# Substitutions in a Minibinder Directed at a DUF5606 Domain

The target was a DUF5606 domain-containing protein from a Bacteroidota bacterium.

Target sequence: MDLSKIVSIAGKPGLFKVTGQGKNSVLVESLIDGKRFPTFSHHRMSTLAEISIFTTSEDRPLKDVFKNIFKEMGEQLDFDAKKLSPEQLKEKFAIAVPDFNEDAVYQSDMKKVFIWYSQLTEKQMLDFSDESEEMPSPETDDSTEEKTEDQVS

Starting binder sequence: QRYSRDELFRLLLRVIRRFRRQERRFRRNREVYRLYRRFAYAYYRYVFGDEEELVVDERELRRLYDFLRSQ

Structure prediction before any mutation:
Amino acid sequence: MDLSKIVSIAGKPGLFKVTGQGKNSVLVESLIDGKRFPTFSHHRMSTLAEISIFTTSEDRPLKDVFKNIFKEMGEQLDFDAKKLSPEQLKEKFAIAVPDFNEDAVYQSDMKKVFIWYSQLTEKQMLDFSDESEEMPSPETDDSTEEKTEDQVS
Amino acid sequence: QRYSRDELFRLLLRVIRRFRRQERRFRRNREVYRLYRRFAYAYYRYVFGDEEELVVDERELRRLYDFLRSQ
Repeated sequence: MDLSKIVSIAGKPGLFKVTGQGKNSVLVESLIDGKRFPTFSHHRMSTLAEISIFTTSEDRPLKDVFKNIFKEMGEQLDFDAKKLSPEQLKEKFAIAVPDFNEDAVYQSDMKKVFIWYSQLTEKQMLDFSDESEEMPSPETDDSTEEKTEDQVS
Repeated sequence: QRYSRDELFRLLLRVIRRFRRQERRFRRNREVYRLYRRFAYAYYRYVFGDEEELVVDERELRRLYDFLRSQ
């Protein structure tokens, strides 16, 4: 799953996909209505690859949250997060992120996670297969370990 | 010395990326992890939670960045 081409723009509803780059702009397309426009450096914009949900331990990358939503609740949610009571929303969110930080994650954040999940699955932009998953061959990085045995004390 | 808001935001993003690249390692240092979580939370509110202000201690952020980069 590669979320680096999917962006959130503060103050704008929904998610956007990157469709190209201009000189000082990133060209995006709204997943809500398909409208295309340029975005600029002053926009508060972030790829979903850079978003993590706060937990009581390690922060959880949004991609892993989405994978767990898929595992526990399936591709299509049987609820509308915008219509849940606060308690119902918290119960659903705790299934997705059992150790979420209750002091850091707001109700509006929980809704946004589920809304984004639904939007992306409707557009078939989430890949839950293992194809994008790196096989454990990290020795590529370890094999470049310049393990020069520096006996420097 | 003084970062513009855009420069501060980019520095913040670099800190988050560096920490996450080696999160298992860095979270063992309780002070580093506590600082990271405060900065990551400010980033999260600013880009995800619709907070309109990016309020972070620039000096602490630079110190954390320098530490993470040196590892």

All structures and binding effects described here were model predictions, and experiments might show something different.

## 1. Ala40→Leu

Binder Ala40, in helix 3, packed against target Phe54. In the Ala40→Leu variant, the predicted hold on the target was essentially unchanged. Leucine kept that contact and also reached target Asp59, so the site seemed to tolerate extra bulk without rewarding it. The starting design remained the current lead.

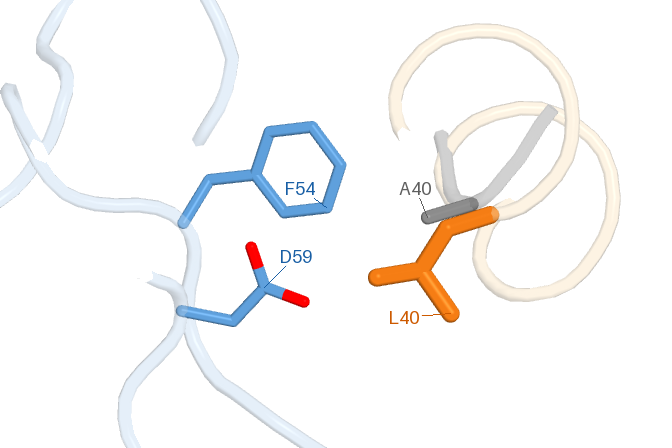
Ala40→Leu beside target Phe54 and Asp59, with the old side chain gray, the new one orange and target residues blue. These views use one predicted model apiece and draw its polar contacts as dashes; the description keeps to bonds found in a majority of the models.

## 2. Leu54→Val

Binder Leu54 lay in a loop and had no steady contact with the target. The binder with Leu54→Val was predicted to outbind the current lead, and replaced it. Valine made no steady contact either, but the pose shifted: binder Asp6 and Phe9 engaged target Arg44, and binder Glu23 no longer sat close to the similarly charged target Glu58. The benefit was probably indirect.

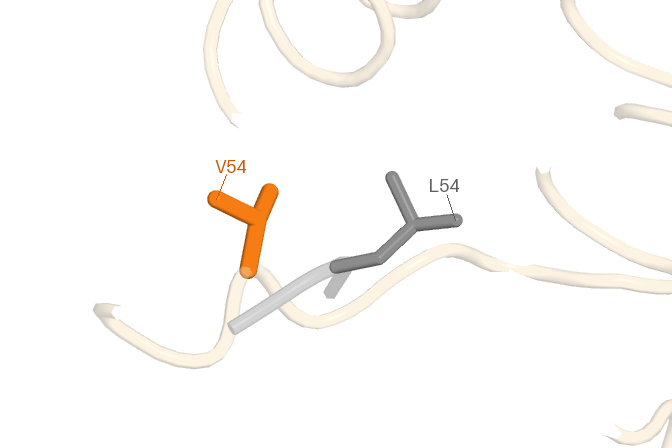
Leu54→Val, with the old binder overlaid on the new pose and no target residue near enough to draw.

## 3. Arg10→His + Tyr43→His

Binder Arg10, in helix 1, hydrogen-bonded to the backbone of target Ser41, and binder Tyr43, in helix 3, to target Ser46. Following Arg10→His + Tyr43→His, the complex showed improved predicted binding, and both substitutions were carried forward. The histidines preserved both bonds in a shifted pose, where binder Val47 met target Trp116 and binder Tyr44 bonded to target Asp109. Shorter side chains may have allowed a better fit, though neither could be credited individually.

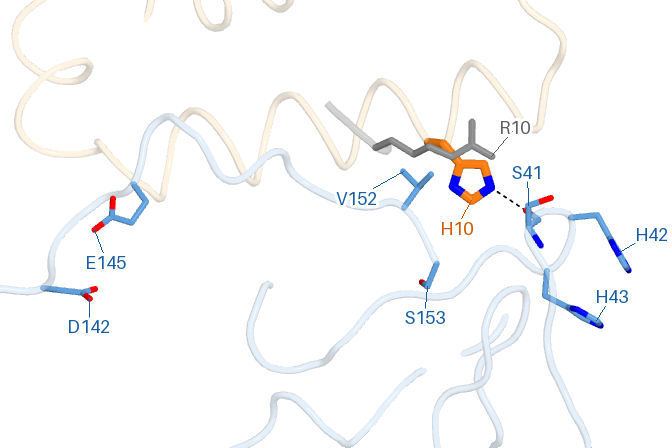
Arg10→His near target Ser41, His42 and His43.

## 4. Arg21→Ile + Arg45→His

Binder Arg21, in helix 1, had no steady partner, whereas binder Arg45, in helix 3, packed on target Tyr106 and formed a salt bridge with target Asp109. On this prediction, Arg21→Ile + Arg45→His would make binding far weaker. The variant could not be placed with confidence and was discarded. Histidine, shorter and mostly neutral, would be a poor partner for Asp109, but the isoleucine may also have contributed.

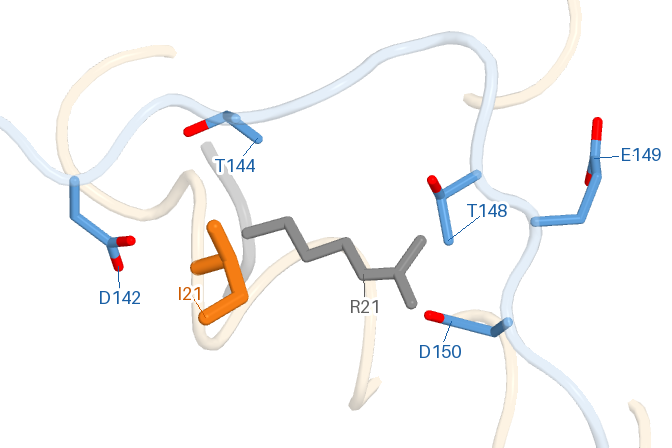
Arg21→Ile overlaid on the earlier design's pose, near target Asp142, Thr144 and Glu149.

## 5. Phe9→Met + Arg20→Lys

In binder helix 1, Phe9 rested on target Arg44 and Met45, while Arg20 packed on target Glu50 and bonded to its backbone. In the Phe9→Met + Arg20→Lys variant, the modelled hold was weaker, and the current lead stood. The pose shifted, taking methionine to target His43 and lysine to target Ser52. Salt bridges to target Arg44 and Glu58 disappeared, suggesting that one or both original residues had helped position the binder.

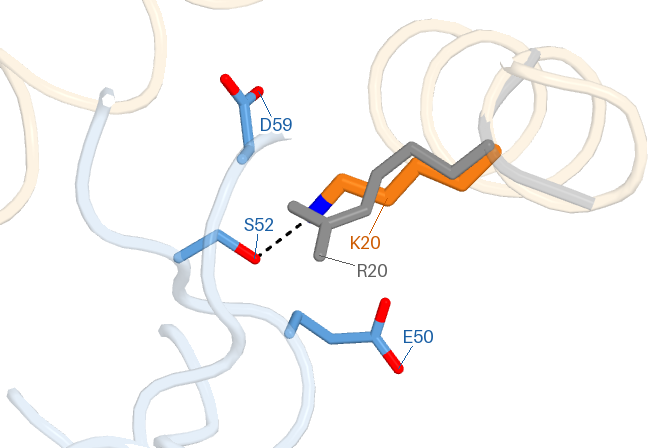
Arg20→Lys with target Glu50, Ser52 and Asp59, the old binder overlaid on the new pose.

## 6. His10→Arg + His43→Arg

Binder His10 bonded to the backbone of target Ser41, and binder His43 to target Ser46. The binder with His10→Arg + His43→Arg was predicted to fall far short of the current lead and was dropped. In an altered pose, Arg10 only grazed target His42, and Arg43 target Met45 and Ser46. The long side chains apparently could not sustain the hydrogen bonds together, although arginine at position 10 had made its bond in an earlier design.

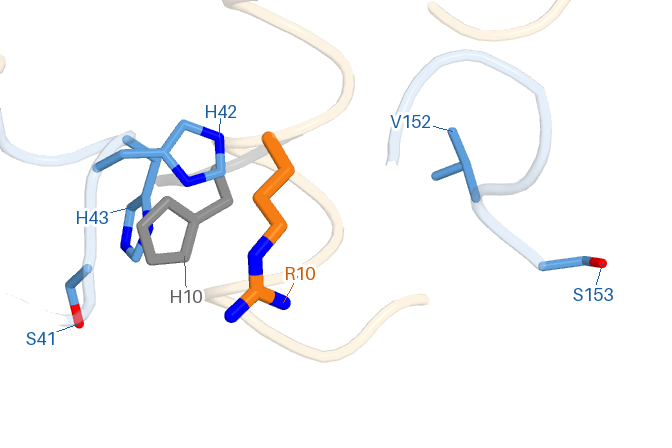
His10→Arg beside target Ser41, His42 and His43.

## 7. Phe9→Leu + Arg21→Ser

Binder Phe9 lay against target Arg44 and Met45, and binder Arg21 lacked a steady contact. Following Phe9→Leu + Arg21→Ser, computed binding was severely impaired, and neither substitution was kept. Leucine retained only Arg44, serine found no partner, and helix 1 lost its salt bridge to target Arg44 and its bond to target Ser41. Losing the aromatic ring was a plausible cause, but could not be separated from losing the charge.

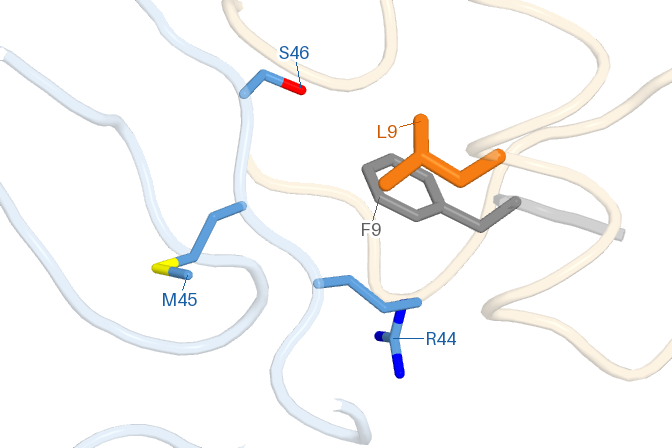
Phe9→Leu beside target Arg44, Met45 and Ser46.

## 8. Tyr46→Pro + Gln71→Arg

Binder Tyr46, in helix 3, packed on target Ala10 and Arg44, while the binder's terminal Gln71 had no steady partner. The prediction was that Tyr46→Pro + Gln71→Arg would weaken binding greatly. No reliable complex emerged, and the current lead stayed. Proline cannot donate a backbone hydrogen bond and may have distorted the helix, making it the likelier cause, though it was not tested alone.

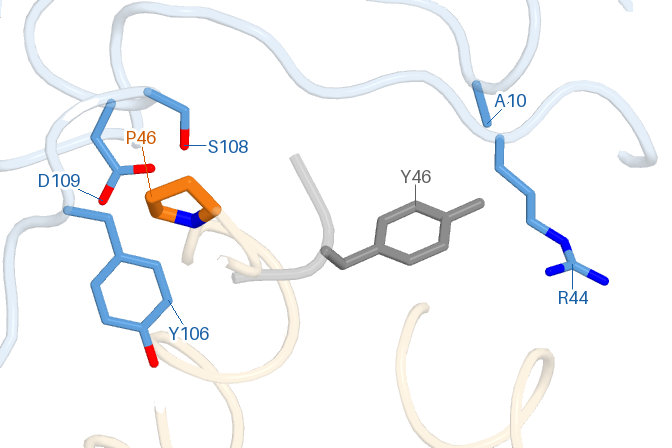
Tyr46→Pro overlaid on the earlier design's pose, near target Ala10, Arg44 and Tyr106.

## 9. Tyr44→Asn

Binder Tyr44, in helix 3, packed on target Phe54 and Asp109 and hydrogen-bonded to the latter. The Tyr44→Asn variant had a stronger predicted hold and became the current lead. Asparagine bonded instead to the backbone of target Ser52. Binder Ile16 also reached target Glu50, and the salt bridge to target Asp59 passed from binder Arg37 to Arg20. A compact amide apparently suited this loop backbone better than a bulky ring.

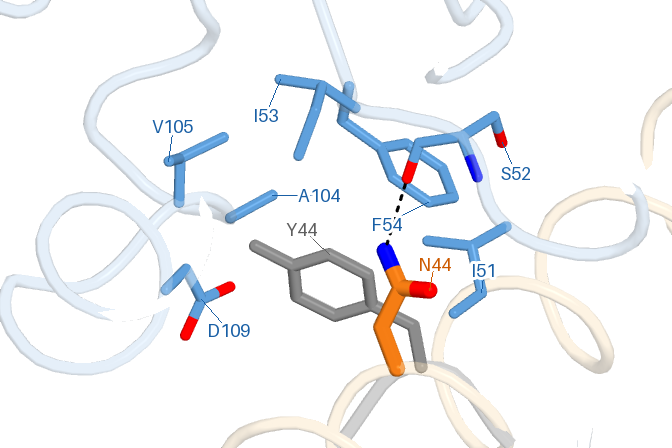
Tyr44→Asn among target Ser52, Phe54 and Asp109.

## 10. Tyr41→His + Phe48→Leu

In binder helix 3, Tyr41 packed on target Phe54, Ala104 and Tyr106, also hydrogen-bonding to Tyr106. Binder Phe48 sat among target Ile51, Ile53, Asp109, Lys112, Val113 and Trp116. The binder with Tyr41→His + Phe48→Leu was predicted to underperform the current lead and was set aside. Histidine kept the bond but packed only on Phe54, and leucine no longer reached Ile53 or Val113. Either loss of packing could have been responsible.

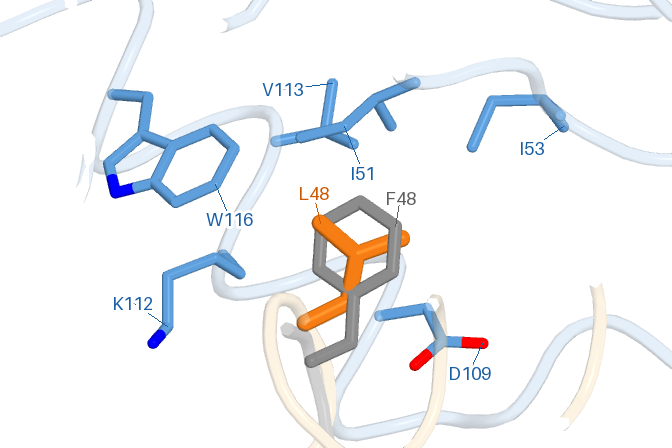
Phe48→Leu among target Ile51, Ile53, Asp109, Lys112, Val113 and Trp116.

## 11. Arg17→Met + Phe48→Glu

Binder Arg17, in helix 1, formed a salt bridge with target Glu50, and binder Phe48 occupied the largely hydrophobic pocket by target Ile51 and Trp116. Following Arg17→Met + Phe48→Glu, predicted binding was greatly impaired, and the pair was rejected. The binder's placement was too uncertain to assign contacts. Removing a salt bridge and burying a carboxylate near target Asp109 could each have been costly.

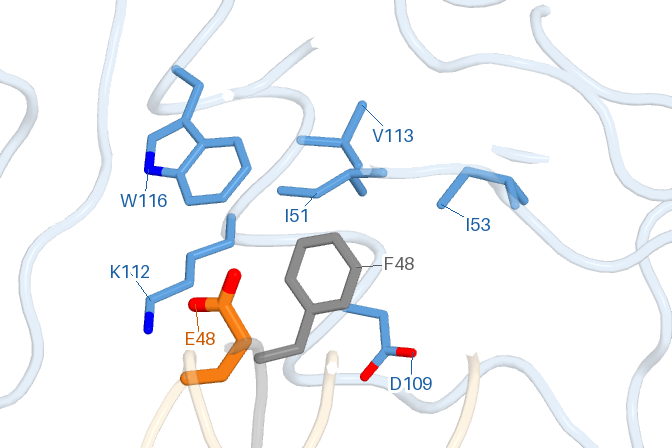
Phe48→Glu overlaid on the earlier design's pose, near target Ile51, Asp109 and Trp116.

## 12. Leu13→Glu + Arg17→Phe

Binder Leu13, in helix 1, lightly touched target Met45, Ser46 and Glu50, and binder Arg17 paired with that glutamate. On this prediction, Leu13→Glu + Arg17→Phe would make binding much weaker, so the current lead remained. Glu13 bonded to target Ser46 but lay close to Glu50, which Phe17 merely brushed. Together, the substitutions probably turned an attraction into a repulsion.

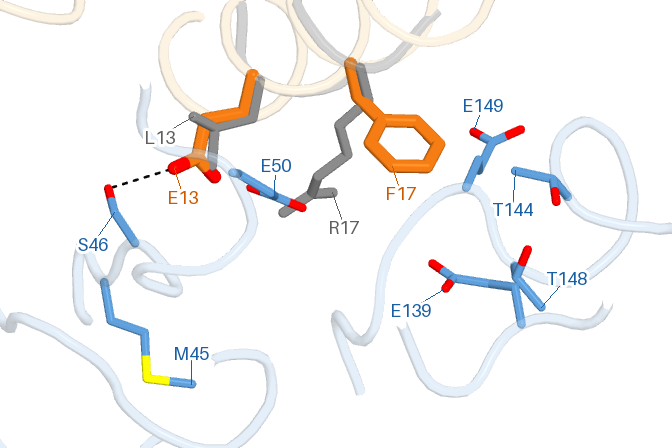
Leu13→Glu + Arg17→Phe near target Met45, Ser46 and Glu50, the old binder overlaid on the new pose.

## 13. His43→Tyr

Binder His43 hydrogen-bonded to target Ser46. In the His43→Tyr variant, which restored the starting residue, the predicted hold was far weaker, and histidine was retained. Tyrosine made the same bond, and the backbone bond to target Lys112 passed from binder Val47 to Phe48. The contacts did not explain so large an effect, although the larger ring may have fitted less well.

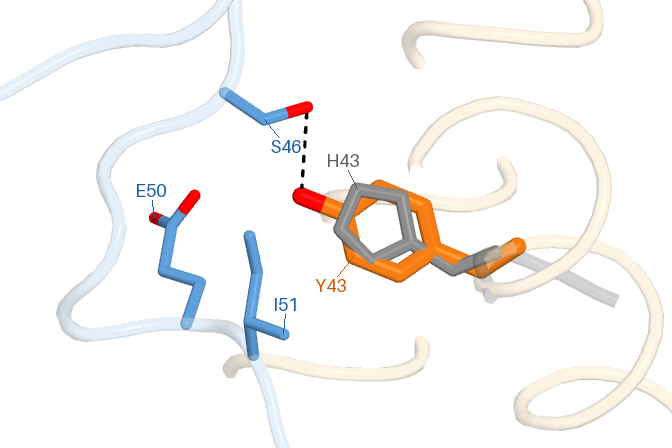
His43→Tyr beside target Ser46, Glu50 and Ile51.

## 14. Phe9→Met + Arg45→Glu

Binder Phe9 packed on target Arg44 and Met45, while binder Arg45 lay on target Tyr106 and paired with target Asp109. The binder with Phe9→Met + Arg45→Glu was expected to bind far less well than the current lead and was discarded. No dependable pose was obtained. Glutamate would probably repel Asp109, although methionine at position 9 had also appeared in an earlier unfavorable pair.

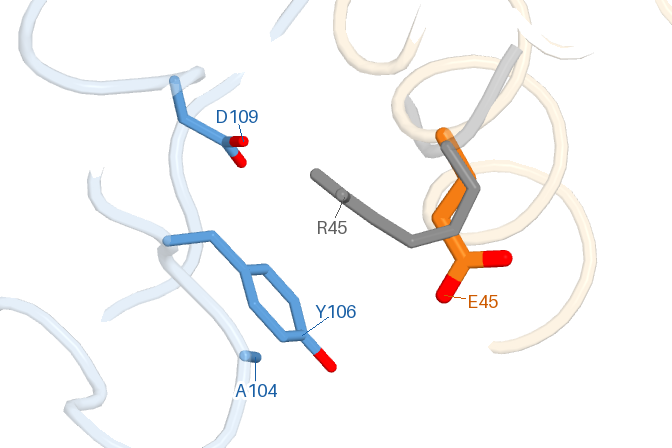
Arg45→Glu overlaid on the earlier design's pose, with target Ala104, Tyr106 and Asp109.

## 15. Arg27→Gln

Binder Arg27, in helix 2, packed against target Glu58 and formed a salt bridge with it. Following Arg27→Gln, modelled binding was impaired, and arginine was kept. Glutamine made only glancing contact, and binder Glu23 now lay near Glu58. This acidic loop appeared to favor a positive partner over a merely polar one.

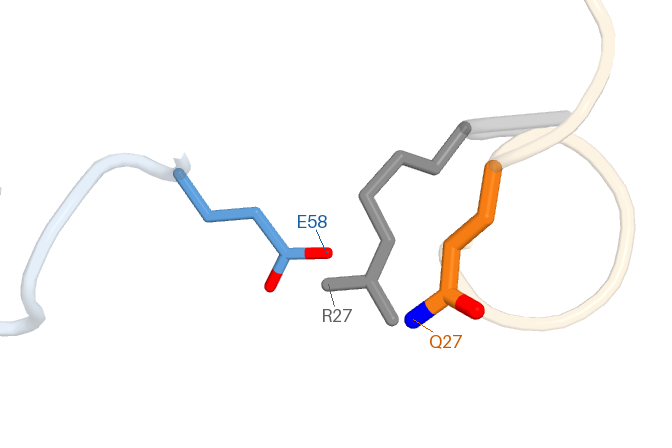
Arg27→Gln beside target Glu58, the old binder overlaid on the new pose.

## 16. His10→Leu

Binder His10 packed on target Ser41 and bonded to its backbone. The prediction was that His10→Leu would weaken binding, so it was not adopted. Leucine had no steady contact, and several bonds to target Asp59 were also lost. Its side chain cannot form hydrogen bonds, which probably cost helix 1 an anchor.

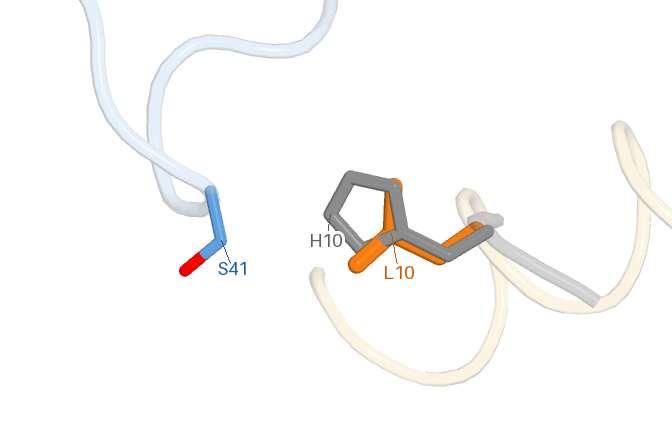
His10→Leu beside target Ser41.

## 17. Phe9→Lys

Binder Phe9 rested on target Arg44 and Met45. In the Phe9→Lys variant, the computed hold was much weaker, and the current lead stood. Lysine lost Met45 and placed a positive charge beside Arg44. Repulsion probably compounded the loss of the ring, since the variants with neutral methionine or leucine here had also fared poorly, albeit alongside other substitutions.

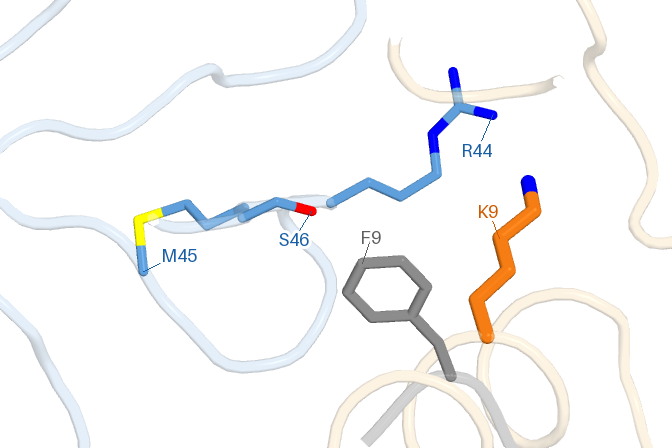
Phe9→Lys beside target Arg44, Met45 and Ser46.

## 18. Tyr33→Ala

Binder Tyr33, in helix 3, hydrogen-bonded to both the side chain and the backbone of target Asp59. The binder with Tyr33→Ala roughly matched the current lead in predicted binding and did not replace it. Alanine made no steady contact, so those bonds seemed dispensable, perhaps because water could satisfy the same groups.

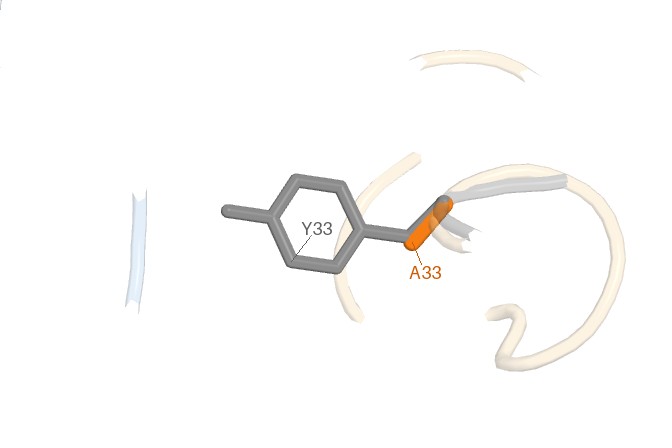
Tyr33→Ala, with the old binder overlaid on the new pose and no target residue within drawing range.

## 19. Phe48→Leu

Binder Phe48 filled the pocket formed by target Ile51, Ile53, Asp109, Lys112, Val113 and Trp116. Following Phe48→Leu, the complex showed improved predicted binding, and the variant became the current lead. Leucine gave up Ile53 and Val113 but kept the other partners, and binder Glu23 no longer lay near target Asp59. The smaller hydrophobic side chain may have fitted more comfortably. Since variant 10 was made from the same lead, its predicted loss pointed to Tyr41→His, at least in combination with leucine.

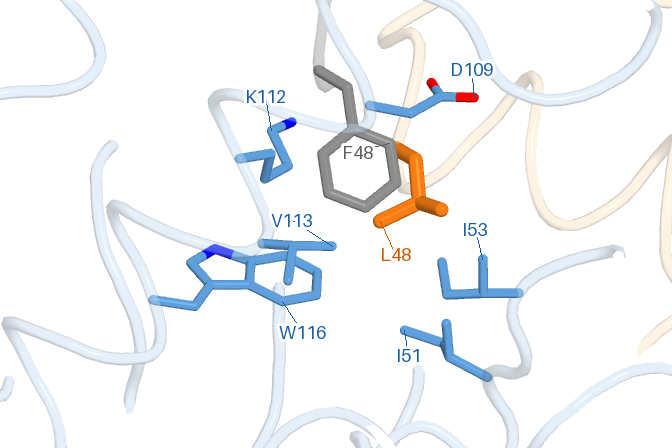
Phe48→Leu in the site formed by target Ile51, Ile53, Asp109, Lys112, Val113 and Trp116.

## The resulting design and the target's preferences

The best design carried Arg10→His + Tyr43→His + Tyr44→Asn + Phe48→Leu + Leu54→Val. It was predicted to bind far better than the starting design, with a confidently modelled interface.

Final binder sequence: QRYSRDELFHLLLRVIRRFRRQERRFRRNREVYRLYRRFAYAHNRYVLGDEEEVVVDERELRRLYDFLRSQ

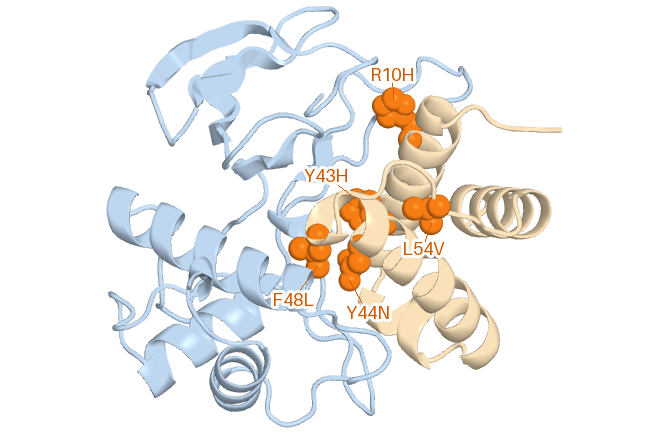
The final complex, with the target pale blue, the binder pale orange and side chains that differ from the start as orange spheres.

Along binder helix 3, the predictions favored leucine at position 48 for the pocket by target Ile51 and Trp116, and tyrosine at 41 against target Phe54, Ala104 and Tyr106. Compact polar side chains were preferred between them, with His43 bonding to target Ser46 and Asn44 to the backbone of target Ser52. In helix 1, the predictions favored aromatic Phe9 against target Arg44 and Met45, and a hydrogen-bonding residue at 10, histidine in the best design, for target Ser41.

Acidic target residues were best met by binder arginines: Arg27 for Glu58 and, on the evidence of paired substitutions only, Arg17 for Glu50 and Arg45 for Asp109. Binder Arg21 was also lost only in unfavorable pairs, and it contacted target Glu139 and Asp142 in the final model. Binder positions 33 and 40 were tolerant, and valine in the loop at 54 helped without steady target contact.

The predictions argued against lysine at binder position 9, leucine at 10 and a return to tyrosine at 43 or 44. Less directly, they disfavored glutamate at 13, 45 or 48, each near an acidic target residue, and proline within helix 3.